Reading a nanobody interface with SUMO

The starting design is a nanobody that lays its CDR3 loop along a strand of the target, small ubiquitin-related modifier (SUMO), and reaches across to a neighboring helix. All structures and binding effects here are inferred by computation, and none has been observed in an experiment.

Target sequence: MSNVYILHSLISPFFTLLLLFQEGVKTENDHINLKVAGQDGSVVQFKIKRHTPLSKLMKAYCERQGLSIRQIRFRFDGQPINETDTPAQLEMEDEDTIDVFQQQTGGFC

Starting nanobody: EVQLVESGGGLVQPGGSLRLSCAASGFPFSEAAMAWFRQAPGKEREFVAESSKYGRLKYGASVVGRFTMSRDDSKNTVYLQMNSLRAEDTAVYYCAADRRLSPDLSILYWGQGTLVTVSS

Modelled complex:
């Protein structure tokens, strides 16, 4: 929720304007901003390098939320996120959202 | 829980001054970069000012010379002193924090904002 209602995330030319937009929060060219949305309406925003495994973000989310890795699943565009997936491999763009769901049995976090 | 709570906004006449505060809690404040952004209705969010964790300051071109940012690590608070205010400074002002977890991963935090209106 944090940036969806306030920020118009469509910027063209996307890459250059994105970098200028992020200057105030100290970003690098190879980072993107991602949102992680929980079923409770919570949103946690991360800045992550495009080549960093998303498992690192998923672990940080679990630590921040006090959640067990076995209790939740992460999805992007409706697809499960694998341990070794990176933002670059999944072709994620700035301000994309990862969705979090409860799971009755184990899963990777 | 992490919170960034802005305060100090209000109605002011052109040429006037306001001082905004942002009280932070729930993270290691001295290790975060802190920033102010603003967003006027119908416009994109605009960078206003930034303080690195070492206190190095940067300002947006539209406010340099008129606005001064400061931080007080002992109170976990950043301030924005806004002088010589103009109608174009009317916006919701947001406090932001960049908490770096590693060189390749940060958590970003945003406040809910405080409204500044500059009009006659």
């Amino acid at each position: 929720m944090s940036n969806v209602y306030i920020l118009h995330s469509l910027i063209s030319p996307f890459f250059t304007l994105l970098l200028l937009f992020q200057e105030g929060v100290k970003t690098e060219n190879d980072h993107i901003n991602l949102k992680v949305a929980g079923q409770d309406g919570s949103v946690v925003q991360f800045k992550i390098k495009r080549h960093t495994p998303l498992s690192k973000l998923m672990k940080a989310y679990c630590e921040r939320q006090g959640l067990s890795i076995r209790q939740i699943r992460f999805r992007f565009d409706g697809q499960p996120i694998n341990e070794t997936d990176t933002p670059a491999q999944l072709e994620m763009e700035d301000e994309d959202t990862i969705d979090v769901f409860q799971q009755q049995t184990g899963g990777f976090c | 829980e992490v919170q960034l709570v802005e305060s100090g906004g209000g109605l002011v006449q052109p040429g006037g001054s306001l001082r905004l505060s942002c009280a932070a809690s729930g993270f290691p404040f001295s290790e975060a970069a802190m920033a102010w952004f603003r967003q006027a209705p119908g416009k994109e969010r605009e960078f206003v000012a930034e303080s690195s964790k070492y206190g190095r300051l940067k300002y947006g071109a539209s406010v340099v010379g008129r606005f001064t940012m400061s931080r007080d690590d002992s109170k976990n608070t950043v301030y924005l002193q806004m002088n010589s205010l103009r109608a174009e400074d009317t916006a919701v002002y947001y406090c932001a924090a960049d908490r770096r977890l590693s060189p390749d991963l940060s958590i970003l935090y945003w406040g809910q904002g405080t409204l500044v209106t500059v009009s006659s």

Numbering runs sequentially along each chain, without an antibody scheme. The binder's D104, S106 and L108 form backbone hydrogen bonds with the target's K49, K47 and Q45, like an added strand of a sheet. Between them, L105 and I107 face the groove between strand and helix. Outside CDR3, the binder's K58 pairs with target E23, and its F47 and W110 meet target G24 and Q45.

Each design makes replacements in the current lead, initially this starting sequence. Replacements are always in the binder, and the residues they touch belong to the target.

What does L105N do, given that L105 rests against F46 and I48 on the strand and K56 and L57 on the helix?

Prediction: It binds far worse, and no reliable pose emerges. Asparagine is close to leucine in size, but its polar amide probably gives up water for little return in this greasy groove.

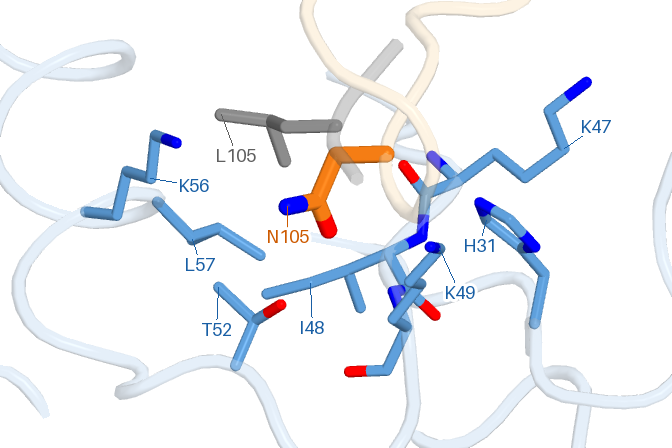
L105N laid onto the earlier pose near I48, K56 and L57, with the old side chain gray, the new one orange and target residues blue. Each close-up shows one of several predicted models, with close polar atoms joined by dashes; some don't hold up in repeat predictions, and the text doesn't count them.

What about D104Y with S106H? Besides their backbone bonds, D104 lies against K49 and T52, hydrogen-bonds to T52 and forms a salt bridge with K56, while S106 leans on K47.

Prediction: The pair scores far below the current lead, with no dependable placement. Lost charge pairing or crowding by the rings could be responsible, and the two replacements cannot be judged separately.

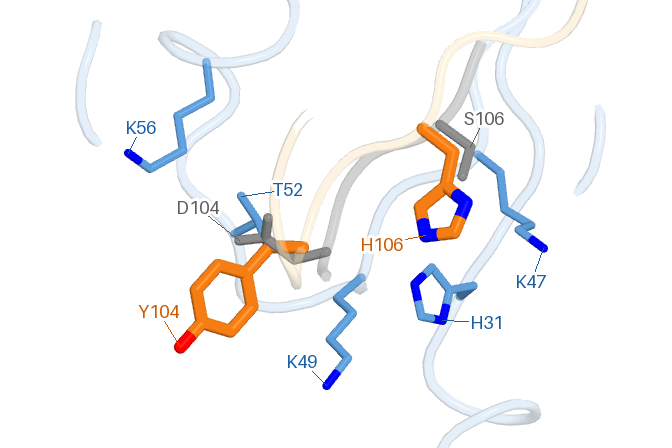
D104Y and S106H with target K47, K49, T52 and K56.

How do A35L and L101I fare? A35 in CDR1 has no stable contact, and L101 in CDR3 only grazes A60 on the helix.

Prediction: They come out about level, and the current lead stays. The pose moves, but neither new residue holds a contact, which suggests that these changes matter little to the interface.

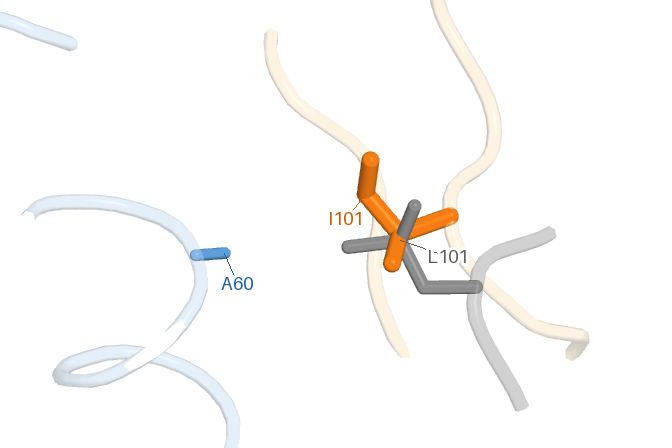
L101I beside target A60.

Suppose R100E comes with L105D. R100 sits near the like-charged K47, and L105 fills the groove. Where does that leave the design?

Prediction: It is a far poorer predicted binder and lacks a trustworthy pose. Glutamate might relieve repulsion from K47, but aspartate puts a charge among hydrophobic side chains. That reading agrees with L105N, though neither replacement is isolated here.

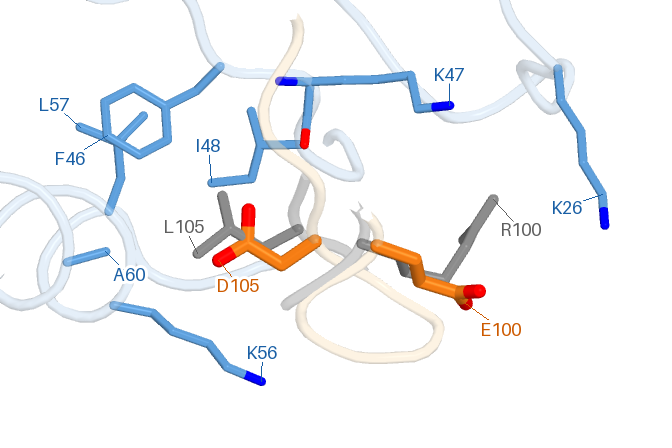
L105D and R100E laid onto the earlier pose near target F46, K47, I48 and L57.

What follows from P103E and L108I? P103 brushes H31 and K49, while L108 bonds to the Q45 backbone and lies over Q45 and K47.

Prediction: This design is predicted to bind better and becomes the current lead. In a shifted pose, E103 forms a salt bridge with K49, and I108 keeps the leucine's contacts. The charge pair may help, as may isoleucine's preference for strands, but the credit cannot be divided.

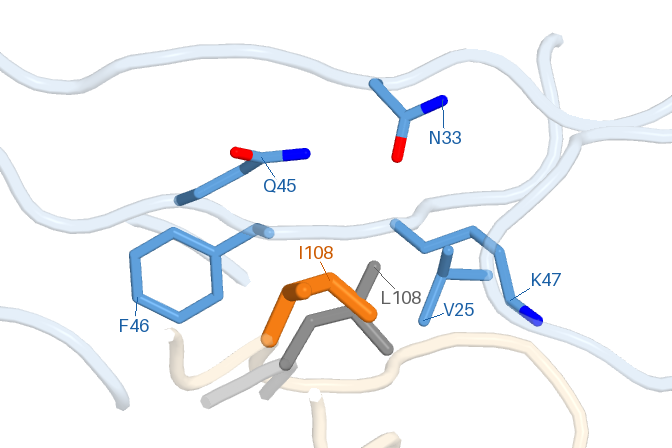
L108I against target Q45, F46 and K47.

What happens with I108N, at the residue now covering Q45 and K47?

Prediction: The result is a large predicted loss, with no convincing pose. Asparagine could in principle make the same backbone bond, so the side chain seems to matter. Leucine and isoleucine can both cover the carbon-rich stems of glutamine and lysine, which a short amide probably does poorly.

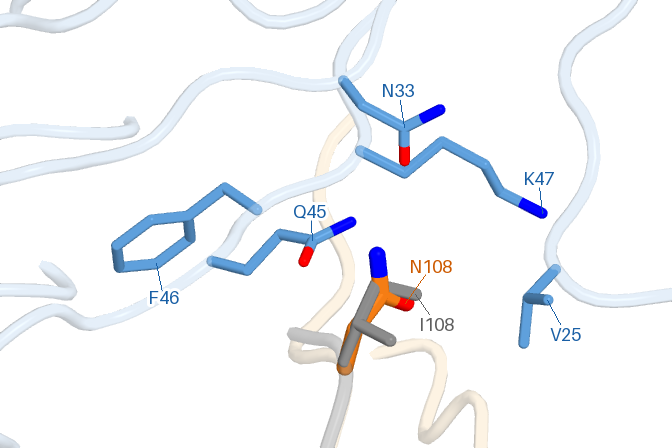
I108N laid onto the earlier pose beside target Q45 and K47.

And D98E together with D104P? D98 forms a salt bridge with K47, while D104 engages K49, T52 and K56.

Prediction: The design comes out far behind, and its position on the target is uncertain. Proline has neither a charge for K56 nor a backbone NH for strand pairing, making it a plausible culprit. The longer acid at 98 may also contribute.

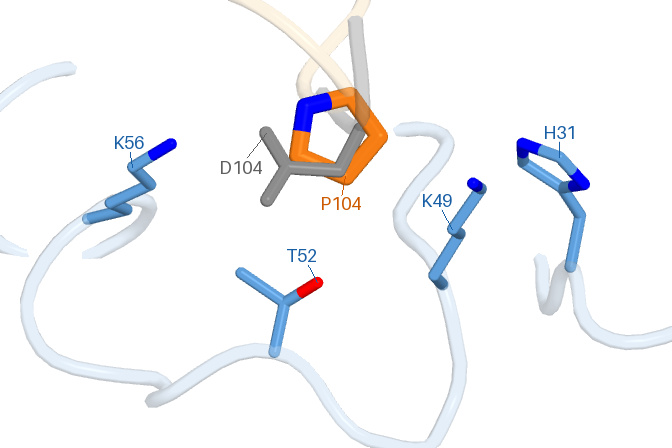
D104P with target K49, T52 and K56.

Where do S52G and S102P take us? The binder's S52 in CDR2 has only a glancing contact with E23, and S102 hydrogen-bonds to K56.

Prediction: They score far below the current lead and yield no reliable pose. Proline removes the hydroxyl and constrains CDR3, while glycine may loosen CDR2. Either could disturb the fit.

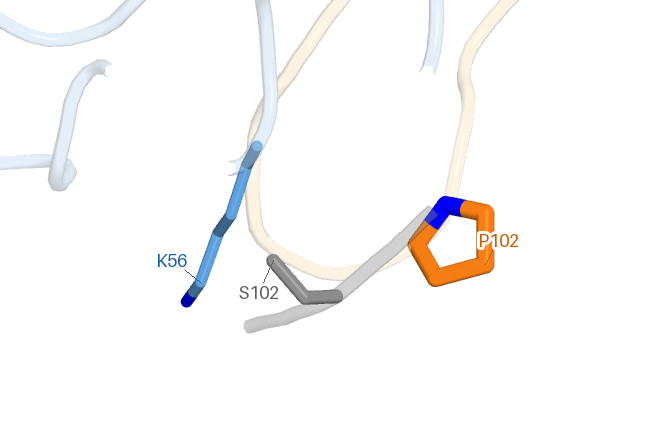
S102P near target K56.

What does R56L bring? The binder's R56, in CDR2, makes no lasting contact with the target.

Prediction: It is a better predicted binder and takes over as the current lead. The pose shifts, yet L56 has no lasting contact either, so the contacts do not explain the gain. Removing a positive charge may suit a site rich in lysines, but that is conjecture.

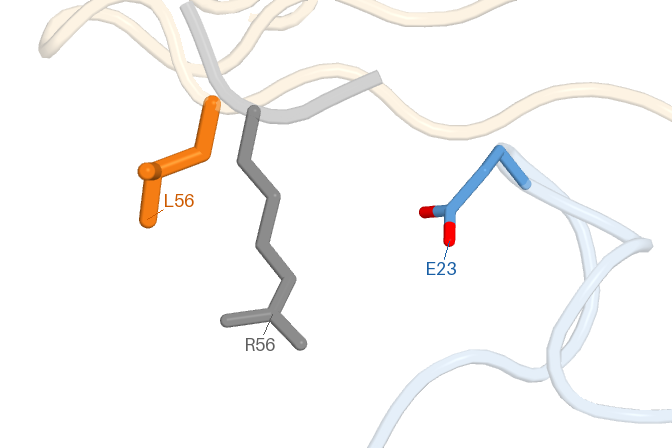
R56L with target E23.

How does D98E do alongside L105V, with D98 paired to K47 and L105 spanning strand and helix?

Prediction: The combination is predicted to bind far worse. In the altered pose, E98 hardly reaches K47, and V105 keeps F46 and I48 but loses K56 and L57. D104 stops packing against K56, although it gains a salt bridge to K49 and I107 picks up V44. Valine appears too short to span the groove, but the weakened contact at 98 may share the blame.

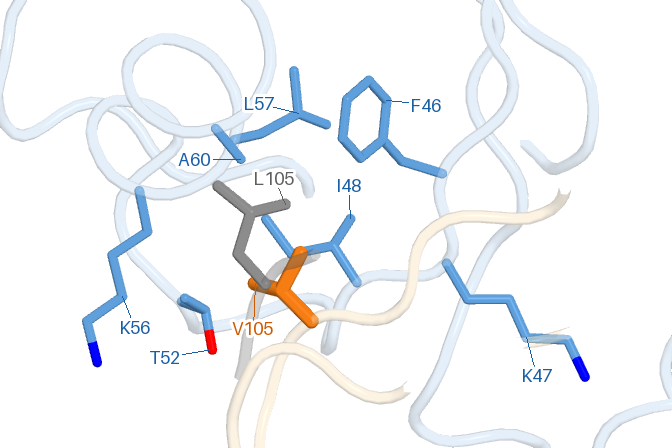
L105V among target F46, I48, K56 and L57.

What if S106R and I107R arrive together? S106 pairs with the K47 backbone, and I107 rests on F46.

Prediction: They bring a large predicted loss, and no credible pose is found. Long, positive side chains near K47 and R64 probably meet repulsion, and F46 loses a hydrophobic partner.

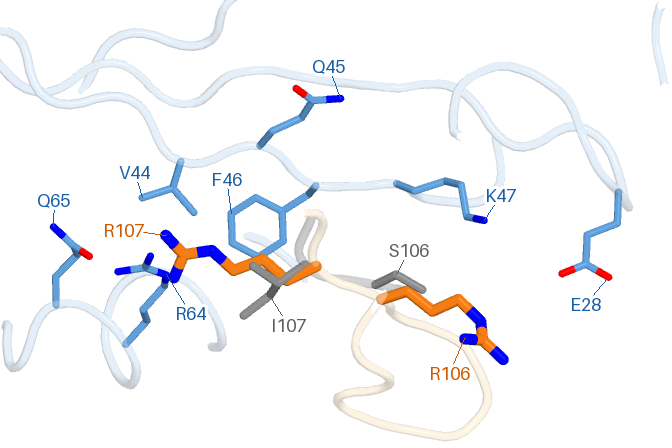
I107R and S106R laid onto the earlier pose near target F46, K47 and R64.

What comes of E103D with I108G? In the current lead, E103 only skims H31 and K49, while I108 still covers Q45 and K47.

Prediction: This design falls far behind in the prediction. D103 skims the same residues, and G108 keeps the backbone bond but loses the packing. As the pose moves, I107 gains V44, while D104 and S106 lose their packing on K56 and K47. Together with I108N, this suggests that a backbone bond at 108 needs a hydrophobic side chain to support it.

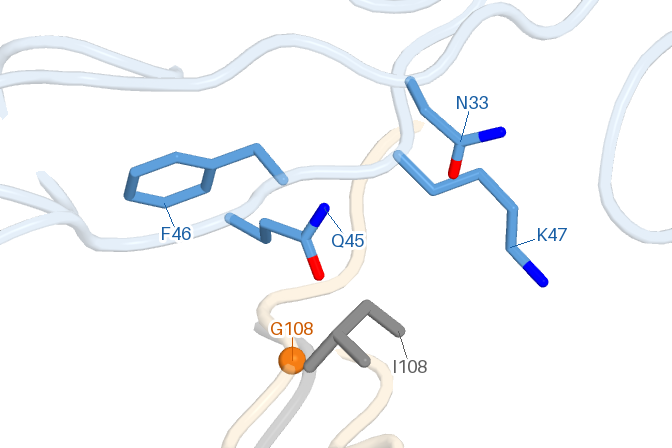
I108G beside target Q45 and K47.

How about R99L and I107V? R99 has no consistent contact, and I107 lies on F46.

Prediction: The pair scores above the current lead and replaces it. V107 touches both F46 and R64, and L99 grazes R64. The shifted pose adds hydrogen bonds from the binder's E50 to the F21 backbone and from its Y109 to R64. Less positive charge near R64, a snugger fit at 107, or both could account for the gain.

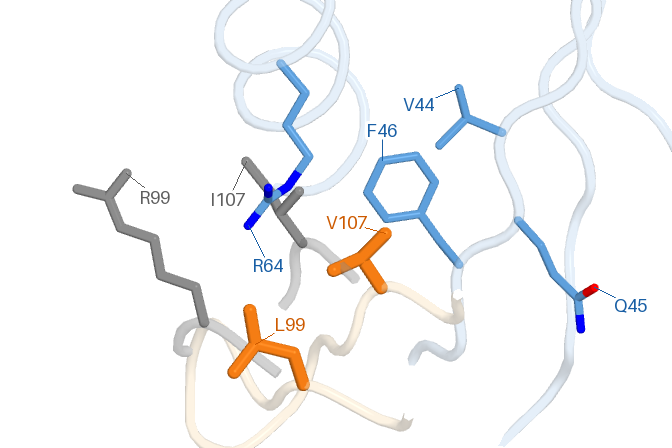
I107V and R99L with target F46 and R64.

What does R100K change, with R100 now making no regular contact?

Prediction: The result is essentially a tie, so the current lead stays. K100 also stays clear of the target, and I108 loses its packing on K47 as the pose adjusts. Keeping the same charge away from the interface plausibly makes little difference.

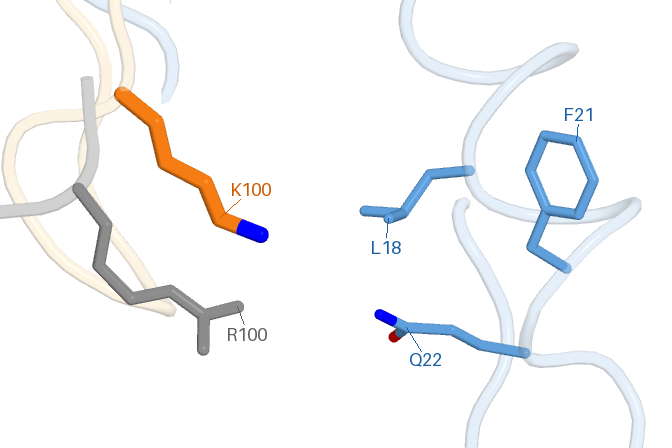
R100K with target L18, F21 and Q22.

And Y54L with L99T? Y54 in CDR2 holds no contact, and L99 just reaches R64.

Prediction: The design is a poorer predicted binder. The pose shifts, and neither new residue keeps hold of the target. So light a contact at 99 hardly explains the loss, and effects on loop shape are possible at either position.

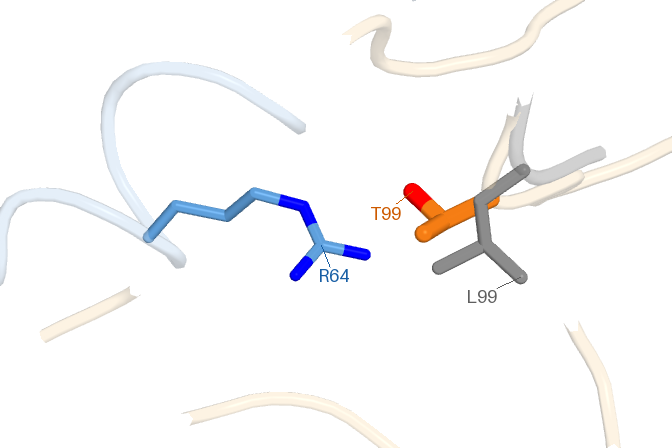
L99T near target R64.

What do E50K and L99F do? E50 in CDR2 lies against L20 and hydrogen-bonds to the F21 backbone, while L99 grazes R64.

Prediction: They are predicted to bind worse. In the shifted pose, K50 has no stable contact, and F99 touches R64 as lightly as leucine does. Losing the hold on this target loop is the likelier cause, though the phenylalanine cannot be cleared.

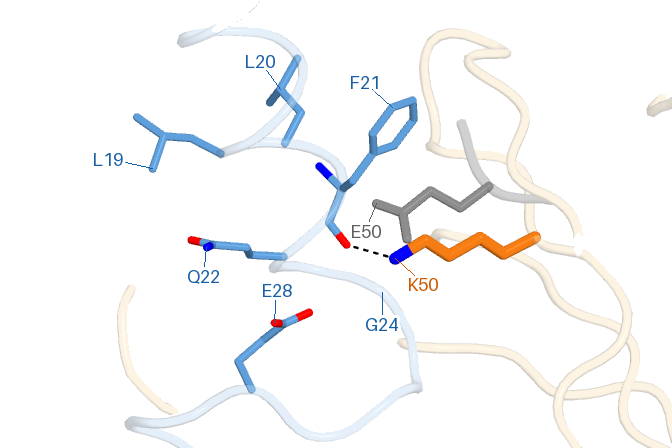
E50K near target L20 and F21.

The best design overall carries R56L, R99L, P103E, I107V and L108I. It is predicted to bind far better than the start, with moderate confidence in the modelled interface.

Final nanobody: EVQLVESGGGLVQPGGSLRLSCAASGFPFSEAAMAWFRQAPGKEREFVAESSKYGLLKYGASVVGRFTMSRDDSKNTVYLQMNSLRAEDTAVYYCAADLRLSEDLSVIYWGQGTLVTVSS

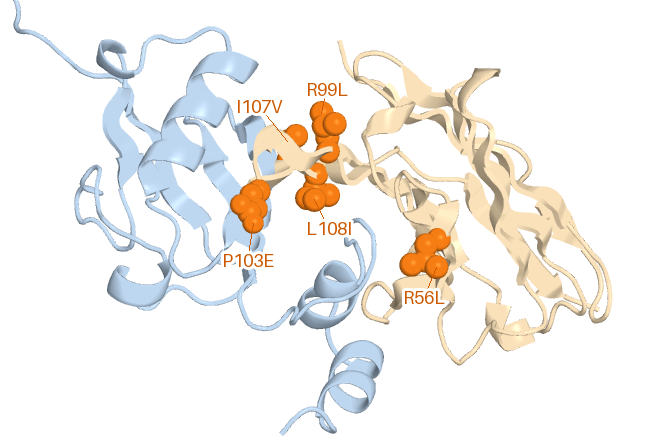
The final complex, with the target pale blue, the binder pale orange and side chains that differ from the start as orange spheres.

So what does this target want? The predictions favor a CDR3 that pairs with the target strand through positions 104, 106 and 108. They favor leucine at 105 to span F46, I48, K56 and L57, valine or isoleucine at 107 against F46, and isoleucine or leucine at 108 over Q45 and K47. The favored designs keep aspartates at 98 and 104 for target K47 and K56, and a small serine at 106. At the edges, the binder's E50 meets the L20 and F21 loop, L101 and Y109 meet R64, and W110 meets Q45.

The predictions argue against polar residues at 105 and 108. With less certainty, because these replacements come in pairs, they also discourage shortening those side chains, proline at 102 or 104, bulk at 104 or 106, and added positive charge facing this already positive surface.